An arginine on a strand of the target, a DUF3168 domain-containing protein from Eubacteriales, offers its positive charge within a site of aromatic rings, other charged side chains and flanking loops. The binder is an 82-residue miniprotein of three helices. All structures and outcomes here are computed, so each verdict describes the quality of a predicted interface, untested by experiment.

Target sequence: MFDPFNRVFTIVKRKIYPECNNAGTTTDGSPPAFPYAGFRQLDNATTADDLENNENAVNSVIEITTYSNKNLTEAKQIAALASDAMRELGYRRTGPFTPQNAADTNIYRVIYRFNRVIGAGEEL

Starting binder: SNEAKAKRKLKRFYKKMAASIRKLIQKVIDAKASKKASQQEIEEAKSEAHSEAFVALFAVRNDPKLKKQARKLFAKVMKAMQ

That arginine, target Arg109, meets Glu48, Ser51 and Glu52 on the binder's helix 2, while helices 1 and 3 reach the target's loops. Each step introduces mutations into the reference, the best binder so far, which is initially the starting design.

The first step, p.Phe74His in helix 3, leaves the modelled interface about level. Phenylalanine rests against target Thr27; histidine hydrogen-bonds to that residue's backbone and touches target Asp28. The exchange appears even, and the reference stands.

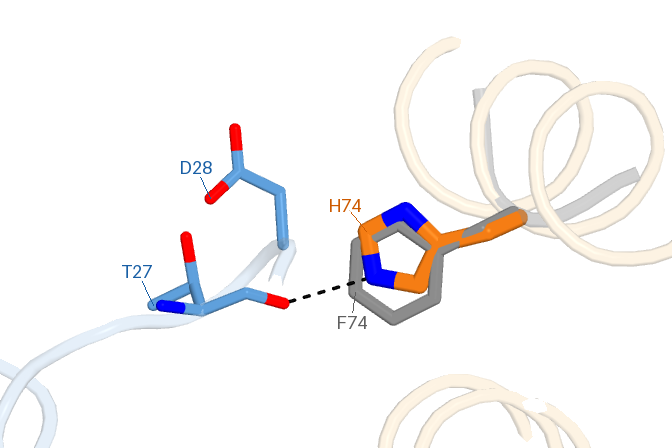
Close-up of p.Phe74His with target Thr27 and Asp28, showing the old side chain in gray, the new in orange and target residues in blue. The close-ups each come from a single predicted structure, whose polar contacts are dashed; the text follows the consensus of the predictions, so the two can differ.

With p.Ser47Gln in helix 2, the modelled interface deteriorates sharply. Serine hydrogen-bonds to target Glu63 and Arg113 and lies against Ile111. Glutamine bonds to target Arg40 and Glu63 instead, and binder Glu43 loses its backbone bond to target Arg113. The longer side chain probably disturbs a close fit against the strands.

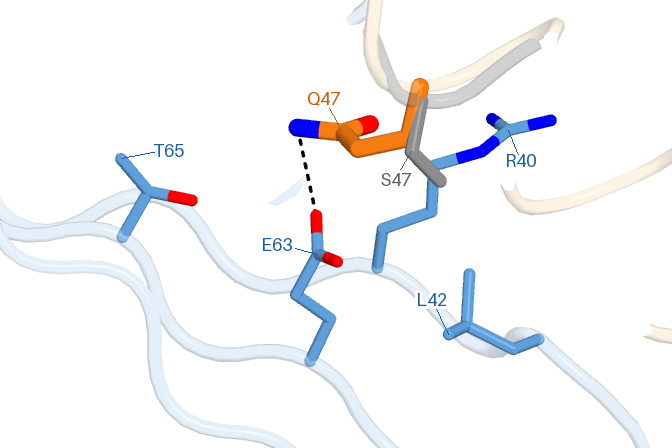
Mutation p.Ser47Gln beside target Arg40, Leu42, Glu63 and Thr65, with the old binder overlaid on the new pose.

The charge reversal p.Glu52Arg in helix 2 is expected to leave affinity much the same. A salt bridge to target Arg109 gives way to neighbouring positive charges, but binder Glu48 now pairs with that arginine, which may compensate. Glu52 stays in the reference.

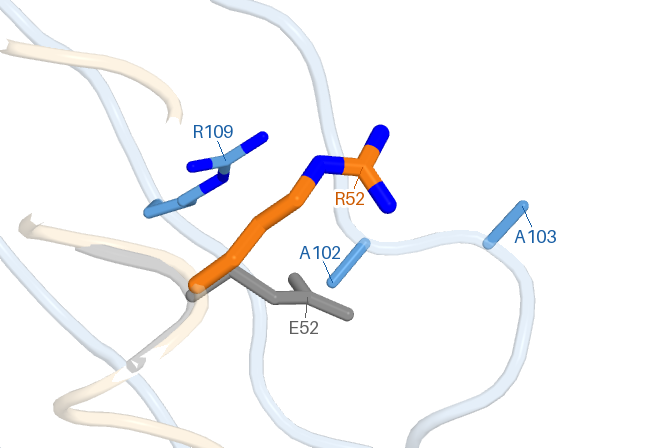
Mutation p.Glu52Arg with target Ala102, Ala103 and Arg109.

By the score, p.Ser47His is far inferior. Histidine keeps a hydrogen bond to target Glu63 and leans on Arg40, but gives up serine's contacts with target Ile111 and Arg113. As with glutamine, hydrogen-bonding ability seems unable to offset extra bulk.

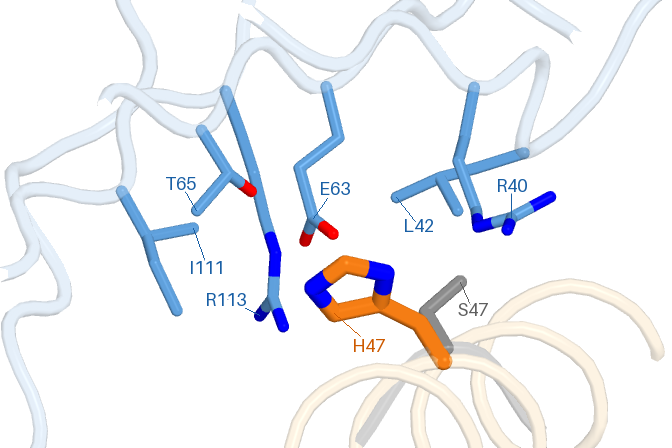
Mutation p.Ser47His among target Arg40, Glu63, Ile111 and Arg113, with the old binder superposed on the new pose.

The combination p.Glu43Leu/p.Glu52Pro/p.Phe54Tyr, all in helix 2, is expected to reduce affinity greatly. In the reference, these positions respectively engage target Arg113, Arg109 and a patch including Pro31, Tyr36 and Tyr67. The variant cannot be placed reliably, so its contacts are unknown. Proline may disrupt the helix, but its effect is not isolated.

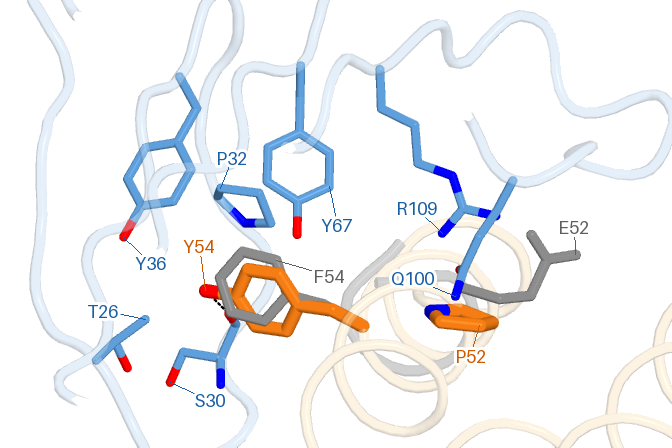
Mutations p.Phe54Tyr/p.Glu52Pro with target Tyr36, Tyr67, Gln100 and Arg109.

Under p.Ser47Gln/p.Ser51Asp/p.Leu57Lys, also in helix 2, the modelled interface deteriorates severely, and no dependable arrangement emerges. Binder Ser51 ordinarily touches target Tyr67 and hydrogen-bonds to Arg109, whereas binder Leu57 only grazes target Ser30. The glutamine is damaging alone, so little follows about its companions.

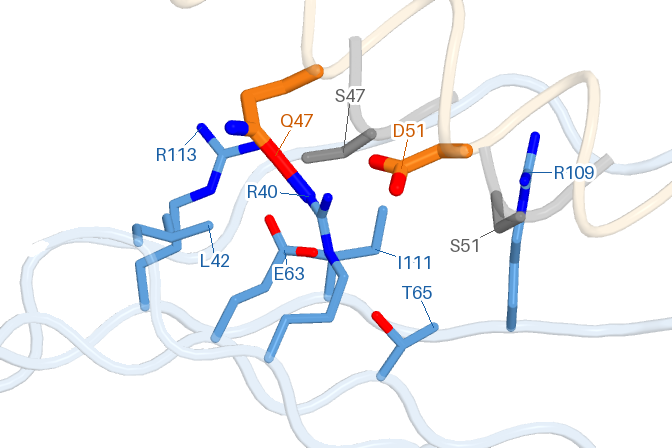
Mutations p.Ser47Gln/p.Ser51Asp with target Arg40, Glu63, Arg109 and Arg113.

Next, p.Val55Trp/p.Arg71Tyr/p.Met78Ser proves far inferior by the score. In helix 2, valine fits against target Tyr67 and Ile107; tryptophan also extends to target Gln100 through Ala102 and Arg109. In helix 3, tyrosine trades a glancing contact with target Asp28 for a bond to the Gly29 backbone, and serine loses methionine's faint touch on target Thr27. The binder shifts, possibly to accommodate the rings, and its Glu43 no longer bonds to target Arg113.

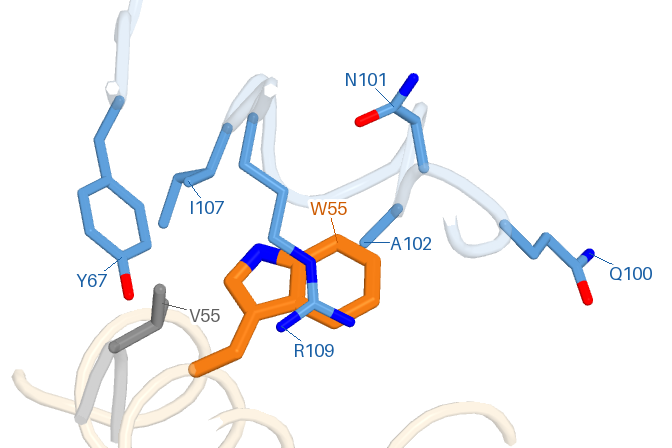
Mutation p.Val55Trp with target Tyr67, Gln100, Asn101, Ala102, Ile107 and Arg109.

With p.Glu44Asp in helix 2, the modelled interface improves. Glutamate lies against target Phe97, while aspartate forms a salt bridge with target Arg113. The charge is unchanged, so the shorter side chain presumably positions it better. This variant becomes the reference.

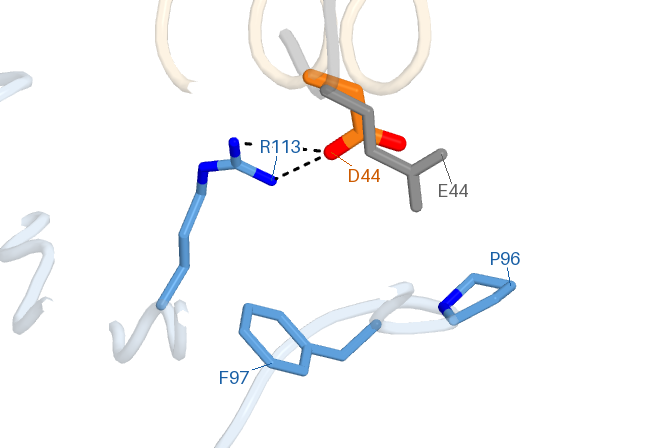
Mutation p.Glu44Asp with target Pro96, Phe97 and Arg113.

The mutation p.Phe74Leu is expected to enhance affinity and is carried forward. Packing moves from target Thr27 and Asp28 to Asp28 and Gly29. Meanwhile, binder His50 leaves target Arg40 to bond with the Thr27 backbone, and binder Met78 reaches target Asp28. A smaller, nonaromatic side chain may let helix 3 settle against this loop.

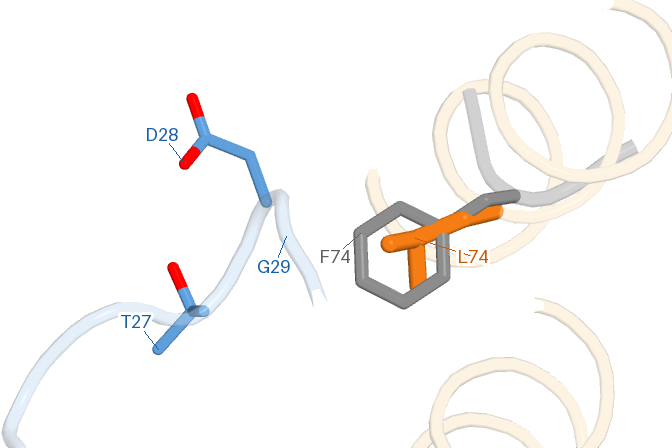
Mutation p.Phe74Leu with target Thr27, Asp28 and Gly29.

At the adjacent position, p.Ala75Phe is about equal by the score and is not retained. Alanine has no persistent target contact. The ring reaches target Asp28, and binder Arg71 bonds to that residue's backbone, yet these additions bring no evident benefit.

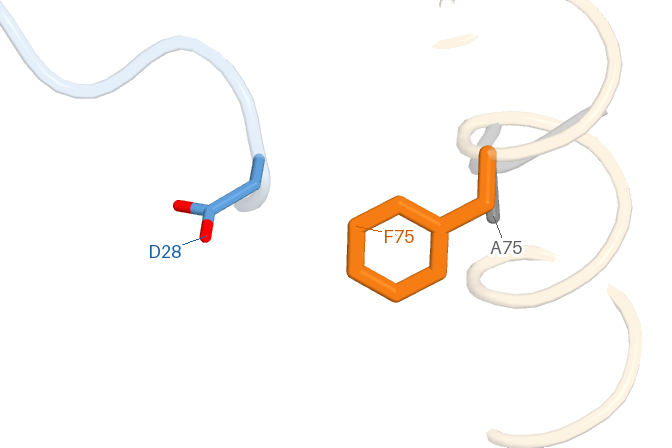
Mutation p.Ala75Phe beside target Asp28.

For p.Phe54Tyr/p.Val55Tyr/p.Leu57Ile, the modelled interface deteriorates markedly. Binder Tyr54 bonds to the backbone of target Thr26 but abandons Ser30, Pro31 and Tyr36. Binder Tyr55 bonds to the backbone of target Ala102 and Ile107 but leaves Tyr67, and the isoleucine keeps target Gly29 while losing Ser30. The binder shifts, suggesting that the new hydrogen bonds come at the expense of fit.

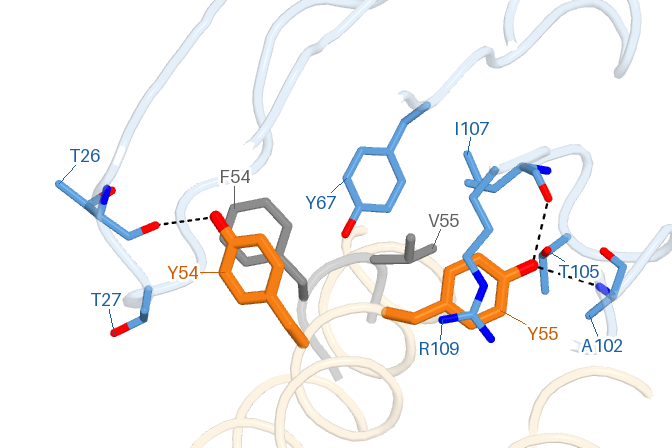
Mutations p.Phe54Tyr/p.Val55Tyr with target Thr26, Tyr67, Ala102 and Ile107.

The step p.Phe13Arg/p.Lys67Leu/p.Ala75Phe is superior by the score and supplies the new reference. In helix 1, arginine replaces packing against target Asp104 and Thr105 with a hydrogen bond to the Asp104 backbone, plausibly suiting that polar loop. In helix 3, previously unengaged positions make contact: leucine with target Pro31, phenylalanine with target Asp28 and Gly29. Since p.Ala75Phe alone is neutral, the gain probably requires at least one of its partners.

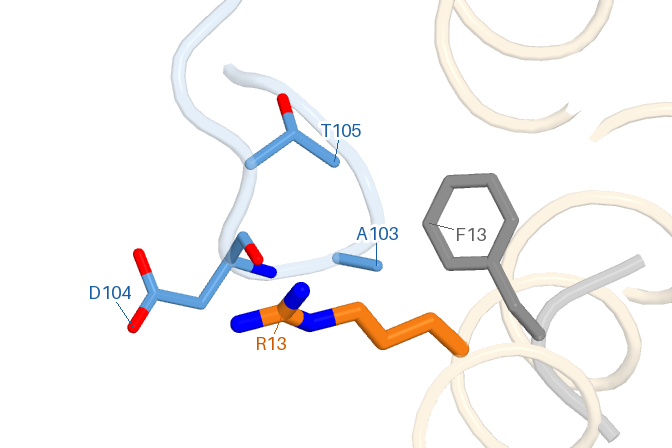
Mutation p.Phe13Arg with target Ala103, Asp104 and Thr105.

In helix 2, p.Phe58His is expected to reduce affinity. Phenylalanine nestles among target Pro32, Phe34, Tyr36, Tyr67 and Ile107. Histidine bonds to the Pro32 backbone but loses the tyrosines, so this hydrophobic pocket appears to prefer the larger, nonpolar ring.

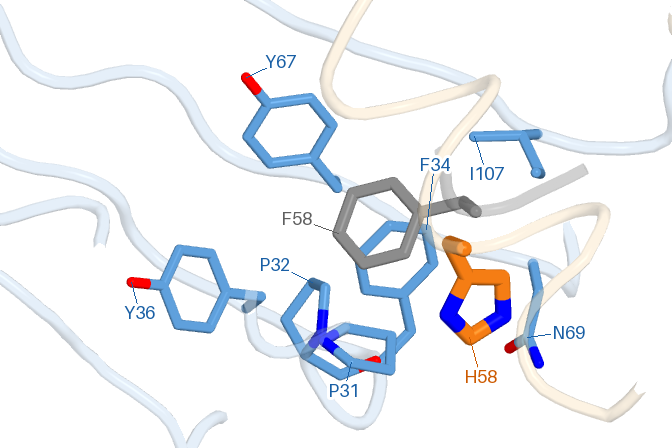
Mutation p.Phe58His among target Pro32, Phe34, Tyr36, Tyr67 and Ile107.

With p.Phe75His, the modelled interface deteriorates. Phenylalanine covers target Asp28 and Gly29, whereas histidine holds no lasting contact. Although neutral on its first introduction, the phenyl ring seems to serve this reference better than a polar one.

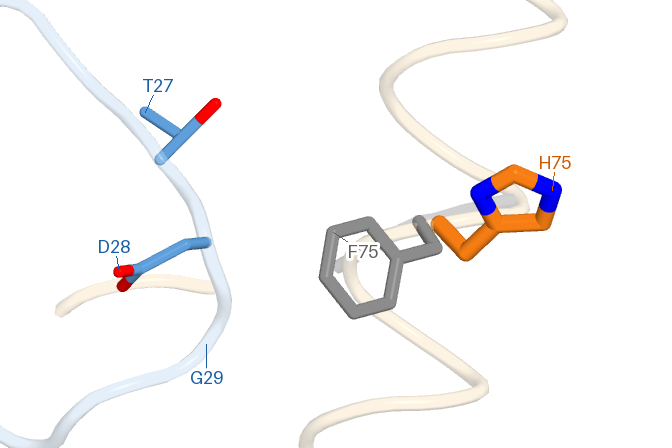
Mutation p.Phe75His with target Thr27, Asp28 and Gly29.

One helical turn away, p.Arg71Met is expected to reduce affinity substantially. Both side chains touch target Gly29, but binder Leu57 loses that glycine and binder Phe75 loses both it and target Asp28. Arginine may help hold its neighbours against the loop.

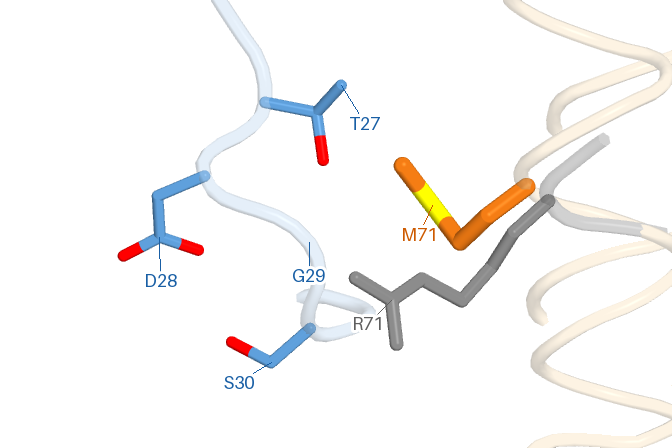
Mutation p.Arg71Met with target Thr27 through Ser30.

The charge-preserving p.Arg71Lys is inferior by the score, though less so than methionine. Contact with target Gly29 persists, while binder Glu52 loses its bond to target Ala102 and binder Val55 parts from target Arg109. Charge may supply part of arginine's contribution; the local contacts do not explain the rest.

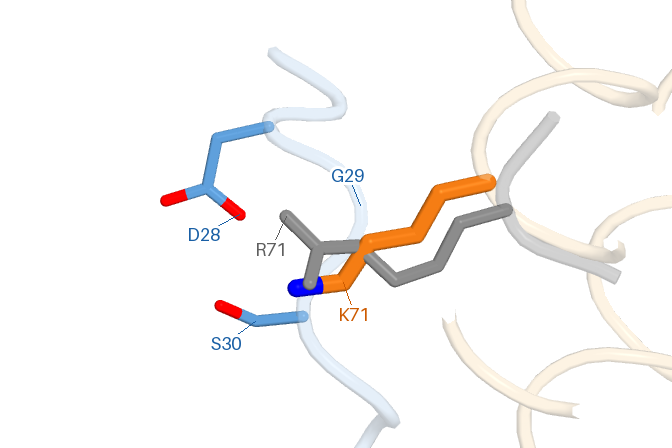
Mutation p.Arg71Lys with target Asp28, Gly29 and Ser30.

Back in helix 2, p.Glu48Gln leaves the modelled interface essentially unchanged, and the reference stands. Glutamine keeps glutamate's contact with target Phe97 and relinquishes Pro99. The negative charge appears dispensable in this background.

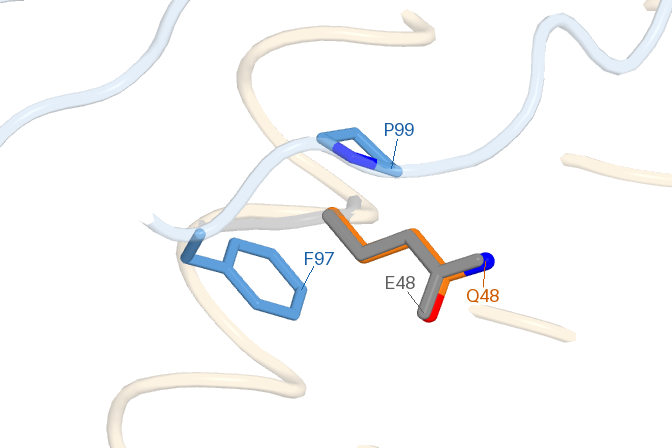
Mutation p.Glu48Gln with target Phe97 and Pro99.

The combination p.Glu43Phe/p.Phe58Tyr/p.Met81Glu is expected to reduce affinity. Binder Phe43 keeps the backbone bond to target Arg113 and adds packing against Leu42 and Val61. In helix 3, glutamate turns a marginal contact with target Arg40 into a salt bridge. Binder Tyr58 hydrogen-bonds to target Asn69 but leaves Tyr36 and Tyr67. That loss echoes histidine at this position and may outweigh the gains, although no mutation is isolated.

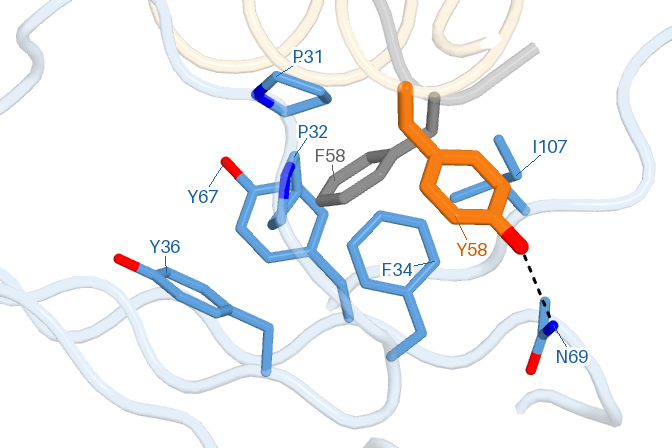
Mutation p.Phe58Tyr among target Phe34, Tyr36, Tyr67 and Asn69.

The best design overall carries p.Phe13Arg/p.Glu44Asp/p.Lys67Leu/p.Phe74Leu/p.Ala75Phe and is far superior to the start by the score, with a confidently predicted interface.

Final binder: SNEAKAKRKLKRRYKKMAASIRKLIQKVIDAKASKKASQQEIEDAKSEAHSEAFVALFAVRNDPKLLKQARKLLFKVMKAMQ

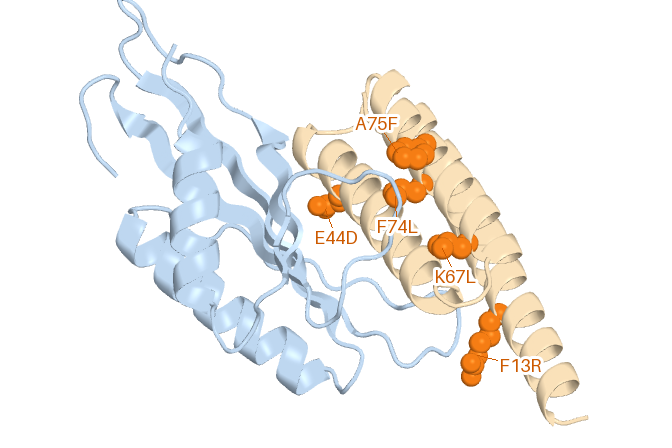
The whole final complex, with the target pale blue, the binder pale orange and side chains that differ from the start as orange spheres.

The predictions favor a binder whose helix 2 carries the interface, with short polar side chains against the target's strands. Binder Asp44 pairs with target Arg113, binder Ser47 bonds to target Glu63 and Arg113, and binder Ser51 bonds to target Arg109. Further along, they favor the binder's hydrophobic Phe54, Val55 and Phe58 around target Tyr67 and Ile107. The charges at binder positions 48 and 52 each tolerate the single change tried.

On helix 3, the preferred set is Leu67, Arg71, Leu74 and Phe75, toward the target loop from Thr27 to Pro31, accompanied by Arg13 on helix 1 at target Asp104. The predictions argue against bulk at binder position 47, histidine at 58 or 75, and replacing Arg71. Less certainly, because they occur only in combinations, proline within helix 2, large rings at 55 and tyrosine at 54 or 58 are also best avoided.